# Reshaping a nanobody's interface with a Spirosoma hydrolase

The target is an alpha/beta hydrolase family protein from Spirosoma, possibly a single domain of it. The site combines short strands, the loops around them and a stretch of helix. The binder is a 126-residue nanobody.

Target sequence: MNKAILCLLLLSVSLKTIGQDVIDNQYSVFRILTGQDTTTFIVVGNQDELKKRKPLLIFRQGSMPIPLFGRYQRGTAAIIFPFKVKDYLNQYHIVAIAKPGVALMADSATMARTVETRDPRFSSQKYLDHNYLDFYVNQTNQVINYLVKQPFVDKAKVAICGGSEGYPIAIKVAATNRKVTHLIGFSGLLEGRWQAQLRETRERANLGEYT

Starting nanobody: EVQLVESGGGLVQPGGSLRLSCAASGRTSSLKNYAWFRQAPGQEREFVAGINVVTEIELYADSVRGRFTNSRDNSKNTLYLQMNSLRAEDTAVYYCAASRSPYTYPLVVPSKYDYWGQGTLVTVSS

A model of the two together, with the target as the first chain:
């Protein structure tokens, strides 16, 4: 009895979101358990947007340890997206996933130092230990698997895109996670053309290169 | 080929205002990041202000926040820097720079710019 109750409580705790914050009433920040690690990700939009059931658009950034947010004159902006998020916000919940060991926010001087040096002495050991393809693929899969269970997500459309070195992550996620319905090529996203189709029996889903 | 030409530098008293211009010519349609940098004698080049035209995000250095405003006139391919409440420490050569990166985070990084103007001197007398 007591062991069974403890097991159920431990399973319940391990499945829960361990934190959720709001930044500037413009971004929701989620923290979830992913194995022995915590994964932080954001959903763009104010709290009213999270009351709307919308498809997902997940963006994976390149290899650099870049914060999700930058600080500027009128507050905080998600600097990680290579597109204008307002153009897609009415249609999608737009998601970015933080890298382990990378601060969520930085000022301009910190960003310049991070991008310019490439010196491992200025990167956290946690980032360095996790900076490889299959870690990010697994991380992304766990975020997708969490989000598709949320009432604000229309799981009939789960789109993934990646910029630069993030594109291989997006490809492998699309190929190995059946919850993903669209793979969007980088040029299609930049030009506002972002439709992709997956072949259900093949692991090739690079429709964005042919649009 | 892209060319950037700055203008509008000069002498100004502390507390005064100045407007810098950067005219871009050539194959400019692929340029996504535009920024102003400055360099005082004996110092490293530092980021002042910038804009990413894809995301429409603007960034400012803490030292100029609230005093300088970046703007762009697409019809003239011209970037402007309105500098108000000028201080002696704003004395520097100001450079315009541009790059093709669609990302905002390289906006503050000098090594991520392919095209540079020759600079315009701003002197704030103390």

Numbering runs sequentially along each chain, without an antibody scheme. Every structure and binding outcome here is a computed prediction, not a measurement. Each candidate is built on the current lead, the best design so far, and compared with it. Replacements are always in the binder.

## The CDR2 and CDR3 loops

The first candidate changes valine 54 to alanine in CDR2, with proline 102 to isoleucine and serine 111 to arginine in CDR3. The predicted strength of binding persists. Position 54 only grazes the target with either side chain, and position 102 shifts from the target's Phe186 to Pro82. Arg111 trades serine's hydrogen bond with the target's Glu116 for a salt bridge, and the binder's Glu56 gains one with the target's Lys86. These charge pairs bring no net benefit, so the starting design stays.

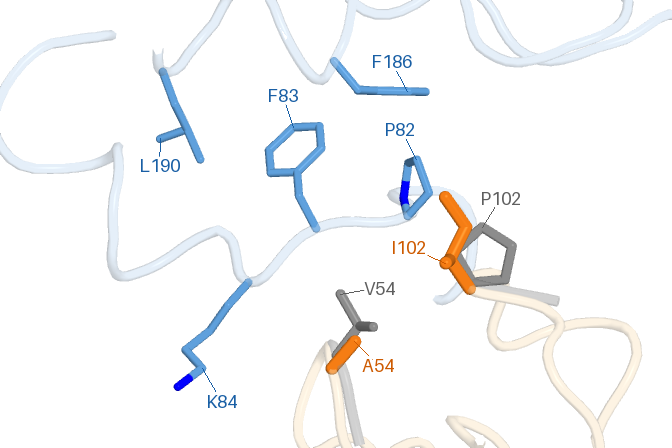
Proline 102 to isoleucine and valine 54 to alanine near the target's Pro82, Phe83, Lys84 and Phe186, with old side chains gray, new ones orange and target residues blue. Here and below, any dashes link polar atoms that lie close in one sampled model; the text counts only contacts that most of the models share.

Next come three CDR3 replacements: threonine 104 to tyrosine, tyrosine 105 to valine and lysine 112 to tyrosine. Together they seem, in the prediction, to hurt binding badly. In the lead, Thr104 rests on the target's Ile79, Tyr105 rests on Ile66, and Lys112 lies near the like-charged Arg118. The candidate cannot be placed reliably on the target, so there are no new contacts to interpret, and it is dropped.

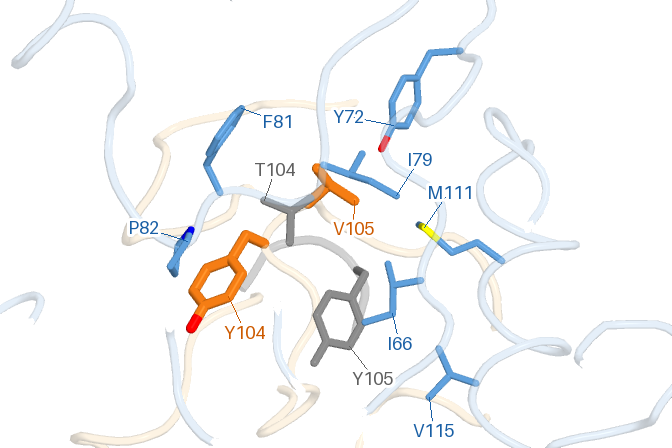
Threonine 104 to tyrosine and tyrosine 105 to valine, with the target's Ile66, Ile79 and neighbors.

## CDR3 near the target's helix

Changing valine 108 to tyrosine in CDR3 gives a modelled interaction far stronger than the current lead's. Valine lies against the target's Ser108, Met111 and Ala112, while tyrosine keeps the first two and reaches Ala106 instead. In the binder's framework, Tyr60 gains a backbone hydrogen bond with the target's Arg71, and Arg65 gains one to the backbone of Tyr72. Like-charge encounters at the binder's Asp62 and Lys112 disappear. The larger side chain may seat the whole nanobody better. This candidate becomes the lead.

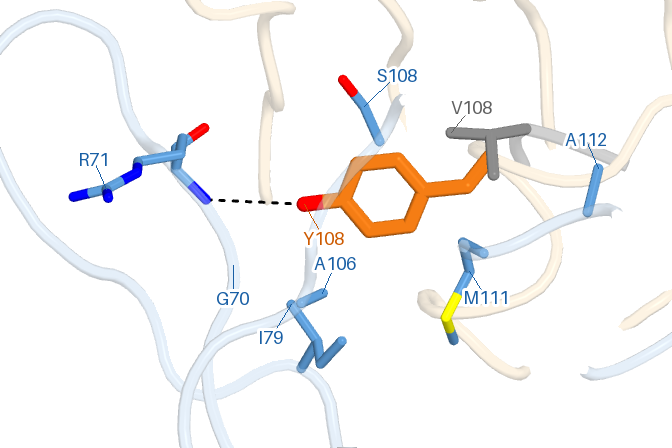
Valine 108 to tyrosine among the target's Ala106, Ser108, Met111 and Ala112.

Our model suggests that combining glutamate 56 to tyrosine in CDR2 with proline 102 to isoleucine and serine 111 to arginine greatly hinders recognition of the target. Tyr56 gives up glutamate's salt bridge with the target's Lys84 and hardly reaches it. Arg111 leans on the target's Glu116 without serine's hydrogen bonds. Ile102 adds packing on the target's Pro82 and Phe186, which may not offset the lost polar contacts. None of the replacements is kept.

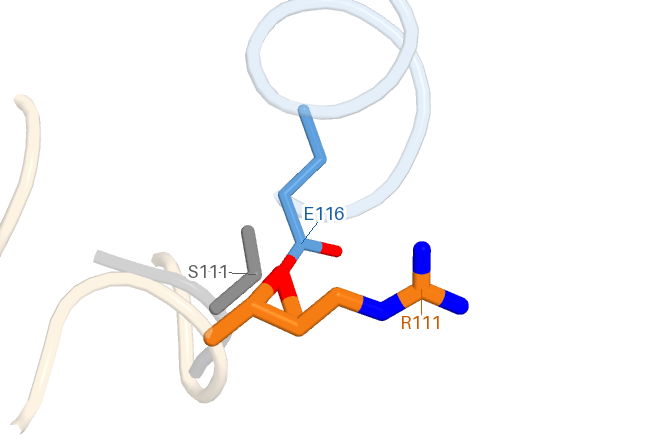
Serine 111 to arginine beside the target's Glu116.

## CDR2 along the target's strand and loop

With isoleucine 57 to threonine, predicted affinity probably stays level with the current lead. Both side chains only brush the target's Ala77 and Ala78, so a smaller, more polar residue seems to have little to lose. Ile57 stays.

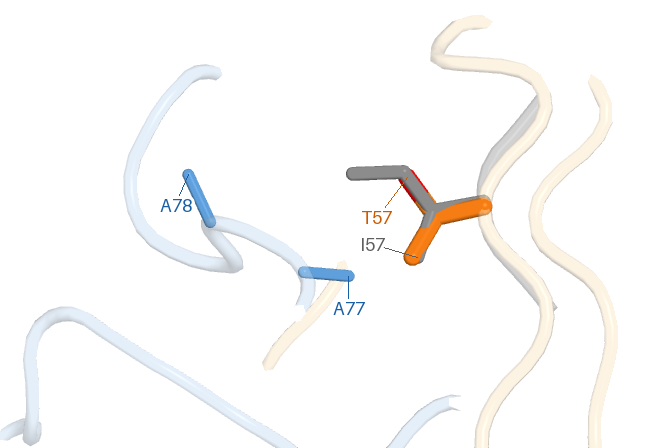
Isoleucine 57 to threonine near the target's Ala77 and Ala78.

For glutamate 56 to tyrosine alone, the computed strength of binding shrinks. The ring packs against the target's Lys84 but cannot pair with its positive charge. Losing that salt bridge is a plausible cost in this background, and the lead keeps Glu56.

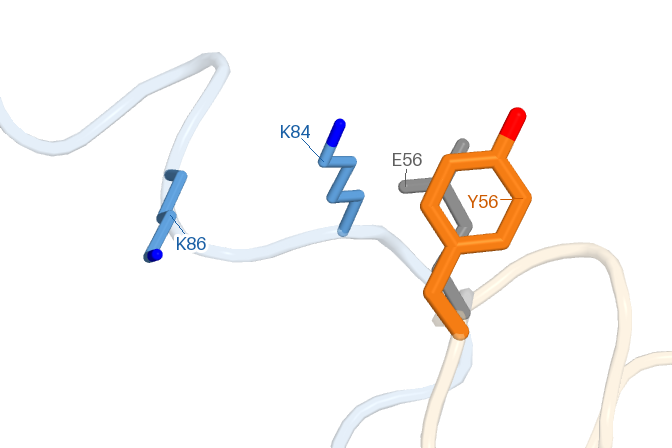
Glutamate 56 to tyrosine near the target's Lys84 and Lys86.

## The binding face of CDR3

Tyrosine 103 to phenylalanine looks binding-neutral in the model. The ring still covers the target's Pro82, although the hydrogen bond to the backbone of Ser164 goes with the hydroxyl. That bond appears dispensable, or is offset by a new one from the binder's Thr69 to the target's Gln73. The lead is unchanged.

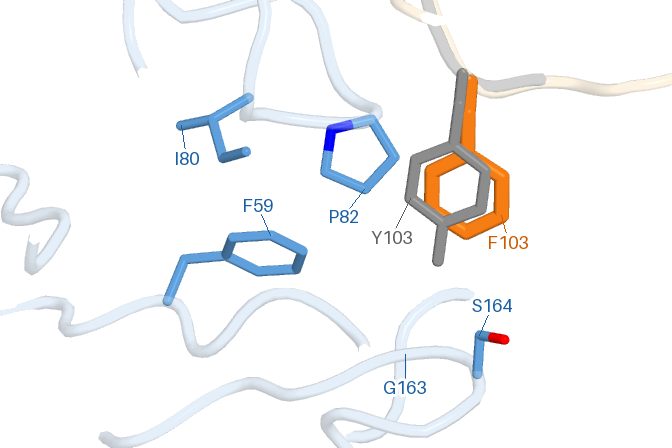
Tyrosine 103 to phenylalanine near the target's Pro82, Gly163 and Ser164.

With serine 111 to arginine alone, the predicted interaction keeps the strength of the current lead. Arginine packs on the target's Glu116, losing serine's hydrogen bonds and forming no salt bridge. Opposite charges can be neighbors without pairing. Ser111 stays.

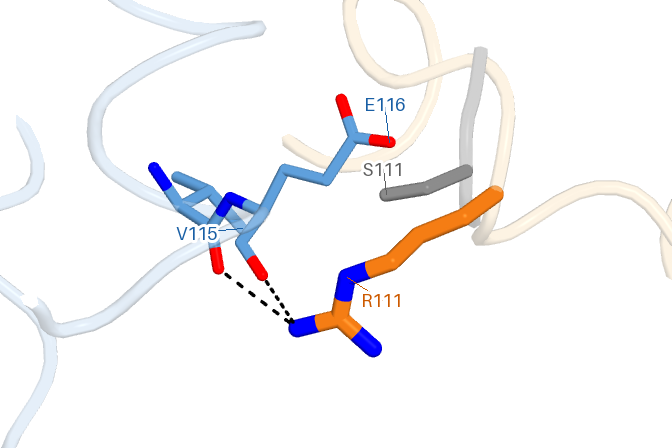
Serine 111 to arginine near the target's Val115 and Glu116.

Our model suggests that tyrosine 108 to leucine severely hinders recognition. Leucine still meets the target's Ser108 and Met111 but misses Ala106, and the binder's Gly66 loses its backbone hydrogen bond to the target's Gln73. Hydrophobic bulk alone seems insufficient here, so Tyr108 is retained.

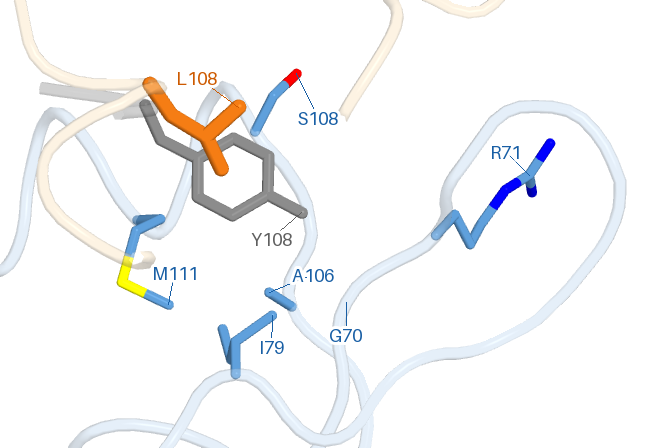
Tyrosine 108 to leucine among the target's Ala106, Ser108 and Met111.

## CDR2 and the far end of CDR3

For glutamate 58 to tryptophan in CDR2, expected affinity probably matches the current lead. Both residues merely skim the target's Arg71 and Tyr72, so the big ring appears to find little to bury itself against. The binder's Tyr60 gains packing on the target's Tyr72, but the lead stands.

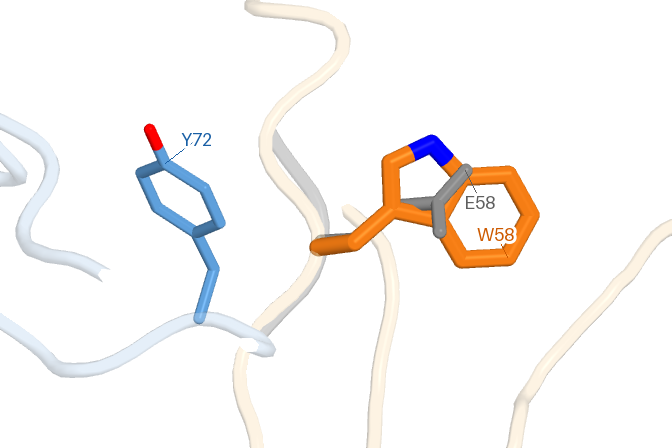
Glutamate 58 to tryptophan beside the target's Tyr72.

Another candidate joins glutamate 56 to tyrosine and serine 111 to arginine with tyrosine 113 to methionine, late in CDR3. The predicted strength of binding grows. Tyr56 packs on the target's Lys84 without the old salt bridge, while Arg111 now forms one with the target's Glu116. The binder's Tyr60 also settles on the target's Tyr72.

Position 113 makes no lasting target contact before or after, so any effect may be indirect, through loop shape. Neither of the other replacements helped alone, and Met113 is untested alone, so the credit belongs to the combination. All three pass into the new lead.

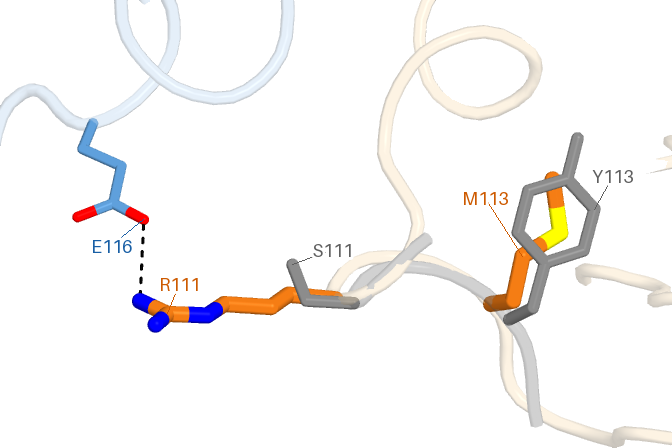
Serine 111 to arginine and tyrosine 113 to methionine, with the target's Glu116.

## The middle of CDR3

Tyrosine 108 to threonine is predicted to hurt binding badly. The short side chain holds the target's Met111 but lets go of Ala106 and Ser108. The binder's Tyr60 and Gly66 also lose their backbone hydrogen bonds with the target's Arg71 and Gln73. A hydroxyl without the ring's reach seems no substitute, and Tyr108 stays.

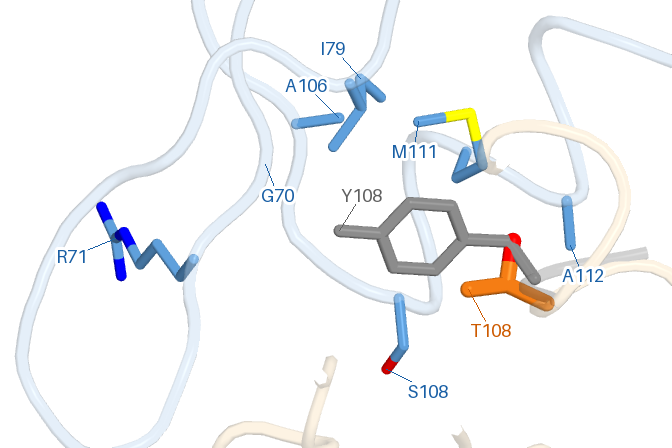
Tyrosine 108 to threonine near the target's Ala106, Ser108 and Met111.

When tyrosine 103 to phenylalanine is tried in this lead, the modelled interaction holds its strength. Packing on the target's Pro82 and Gly163 survives, and the hydrogen bond to the Gly163 backbone is lost. Again the ring appears to matter more than its hydroxyl. With nothing gained, Tyr103 remains.

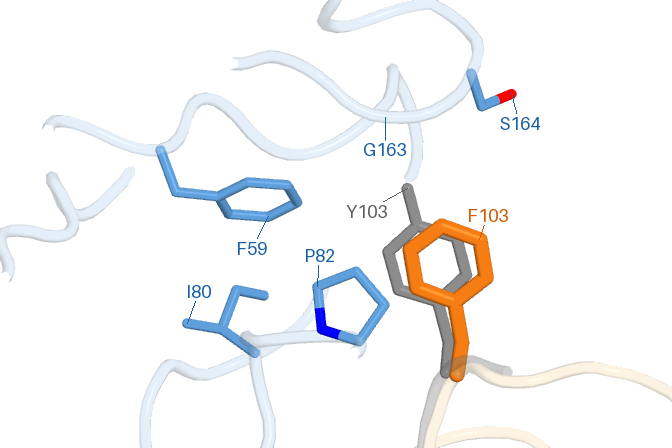
Tyrosine 103 to phenylalanine, with the target's Phe59, Pro82 and Gly163.

Our model suggests that proline 102 to glutamine, threonine 104 to aspartate and arginine 111 to alanine together strongly hinder recognition. Gln102 leaves the target's Pro82 and only grazes Phe186. Asp104 scarcely meets the target's Ile79, a nonpolar partner ill suited to a charge, and Ala111 cannot pair with Glu116. Any of these losses could contribute, and the candidate is set aside.

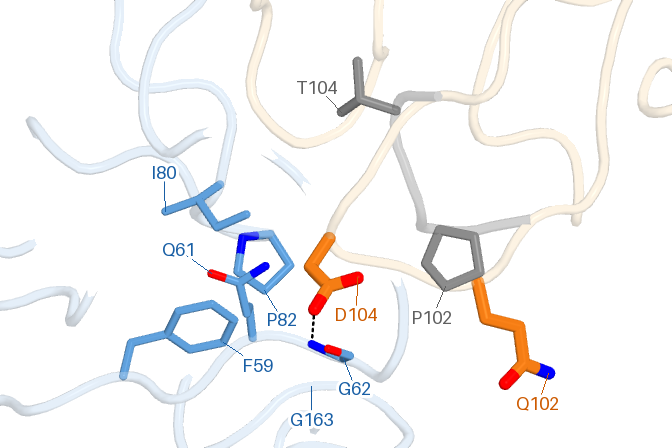
Proline 102 to glutamine and threonine 104 to aspartate near the target's Ile80, Pro82 and Gly163, with the old binder laid onto the new pose.

## Side chains across both loops

With threonine 55 to glycine in CDR2, plus proline 110 to tyrosine and arginine 111 to glycine in CDR3, predicted affinity probably sinks far below the current lead. Gly55 abandons threonine's packing on the target's Pro82 and Phe83, and Gly111 loses the salt bridge to Glu116. Position 110 makes only glancing contact either way. Adding glycines and removing a proline may also loosen the loops. The lead stands.

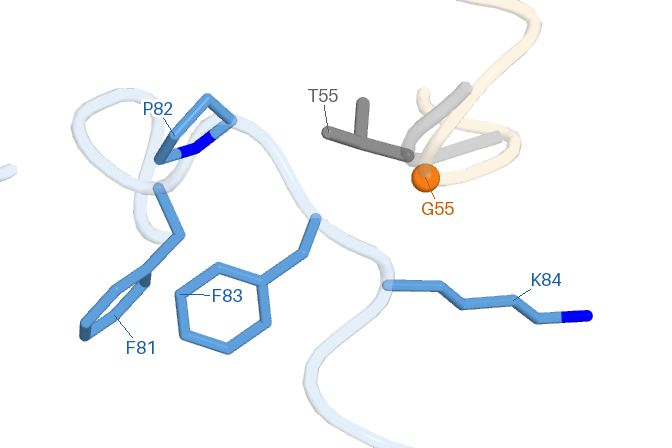
Threonine 55 to glycine near the target's Pro82, Phe83 and Lys84.

For tyrosine 56 to glutamine, the computed strength of binding persists. Glutamine keeps the packing on the target's Lys84 and adds a hydrogen bond to it. This position apparently does not need a ring, but Tyr56 is kept.

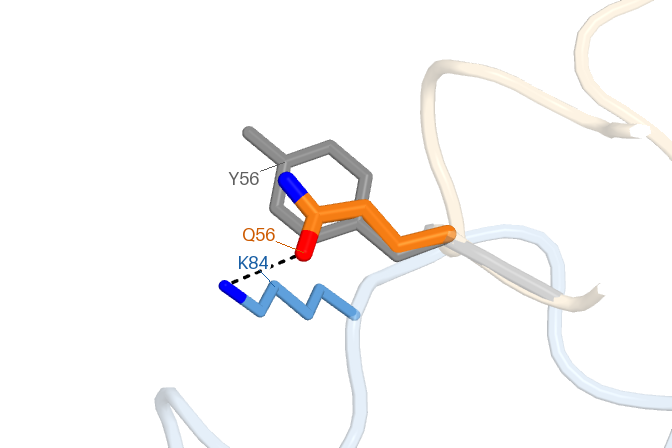
Tyrosine 56 to glutamine beside the target's Lys84.

Tyrosine 105 to serine in CDR3 seems, by prediction, to hurt binding greatly. Serine still contacts the target's Ile66 but offers much less nonpolar surface, and the binder's Arg111 loses its salt bridge with the target's Glu116. The ring may both cover the isoleucine and brace the loop. Tyr105 stays.

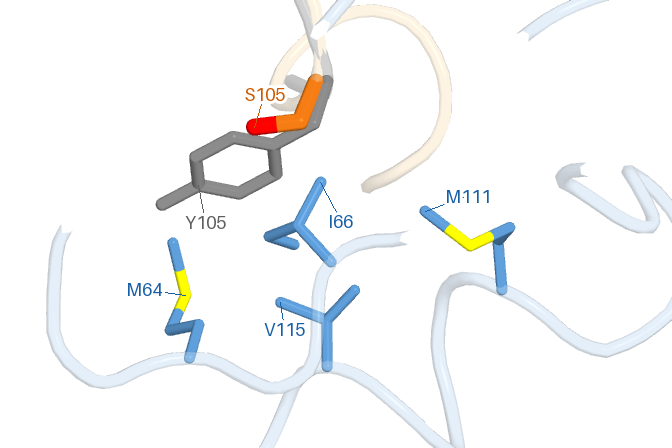
Tyrosine 105 to serine among the target's Met64, Ile66, Met111 and Val115.

With tyrosine 108 to phenylalanine, the modelled interaction loses much of its strength against the current lead. The ring keeps the target's Ser108 and Met111 but touches Ile79 instead of Ala106, and the binder's Val109 comes off the target's Ala112. Only a hydroxyl has been removed, so it appears to matter. No hydrogen bond from it is evident, however, and the contacts do not fully explain the drop. Tyr108 is retained.

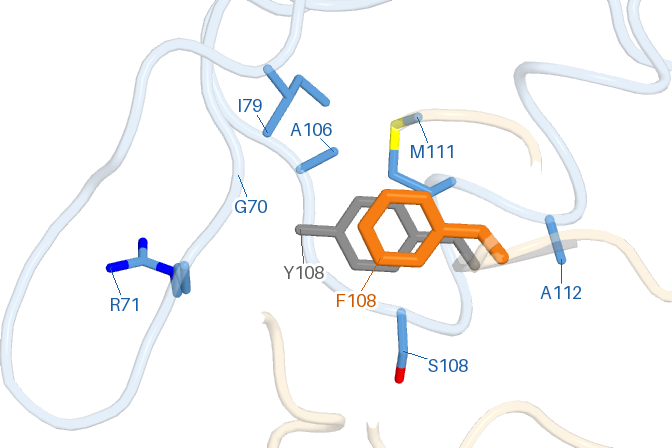
Tyrosine 108 to phenylalanine near the target's Ile79, Ala106, Ser108 and Met111.

## The whole interface

The best design carries valine 108 to tyrosine, glutamate 56 to tyrosine, serine 111 to arginine and tyrosine 113 to methionine. It is predicted to bind far better than the starting nanobody, with a confidently modelled interface.

Final nanobody: EVQLVESGGGLVQPGGSLRLSCAASGRTSSLKNYAWFRQAPGQEREFVAGINVVTYIELYADSVRGRFTNSRDNSKNTLYLQMNSLRAEDTAVYYCAASRSPYTYPLYVPRKMDYWGQGTLVTVSS

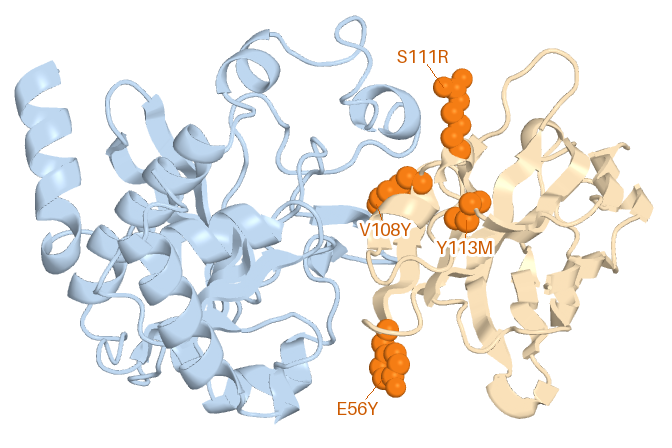
The whole final complex, with the target pale blue, the binder pale orange and side chains that differ from the start as orange spheres.

## What this target wants from a binder

Above all, the predictions favor tyrosine at binder position 108, against the target's Ala106, Ser108 and Met111. Valine, leucine, threonine and even phenylalanine fare far worse. They also favor the large ring of Tyr105 over the target's Ile66. On the target's Pro82, position 103 accepts tyrosine or phenylalanine.

Arg111, paired with the target's Glu116, is favored in company with Tyr56 and Met113, though not alone. In that setting, glutamine serves as well as tyrosine at 56. Positions 57 and 58 tolerate the replacements tried but gain nothing. The binder's framework contributes too, with backbone hydrogen bonds from Tyr60, Gly66 and Phe68 to the target's Arg71 and Gln73.

The predictions argue against shrinking positions 105 or 108. More tentatively, since the evidence comes from combined replacements, they favor keeping Thr55, Pro102 and Thr104 on the nonpolar patch formed by the target's Ile79, Pro82 and Phe83, and avoiding glycine or charge there.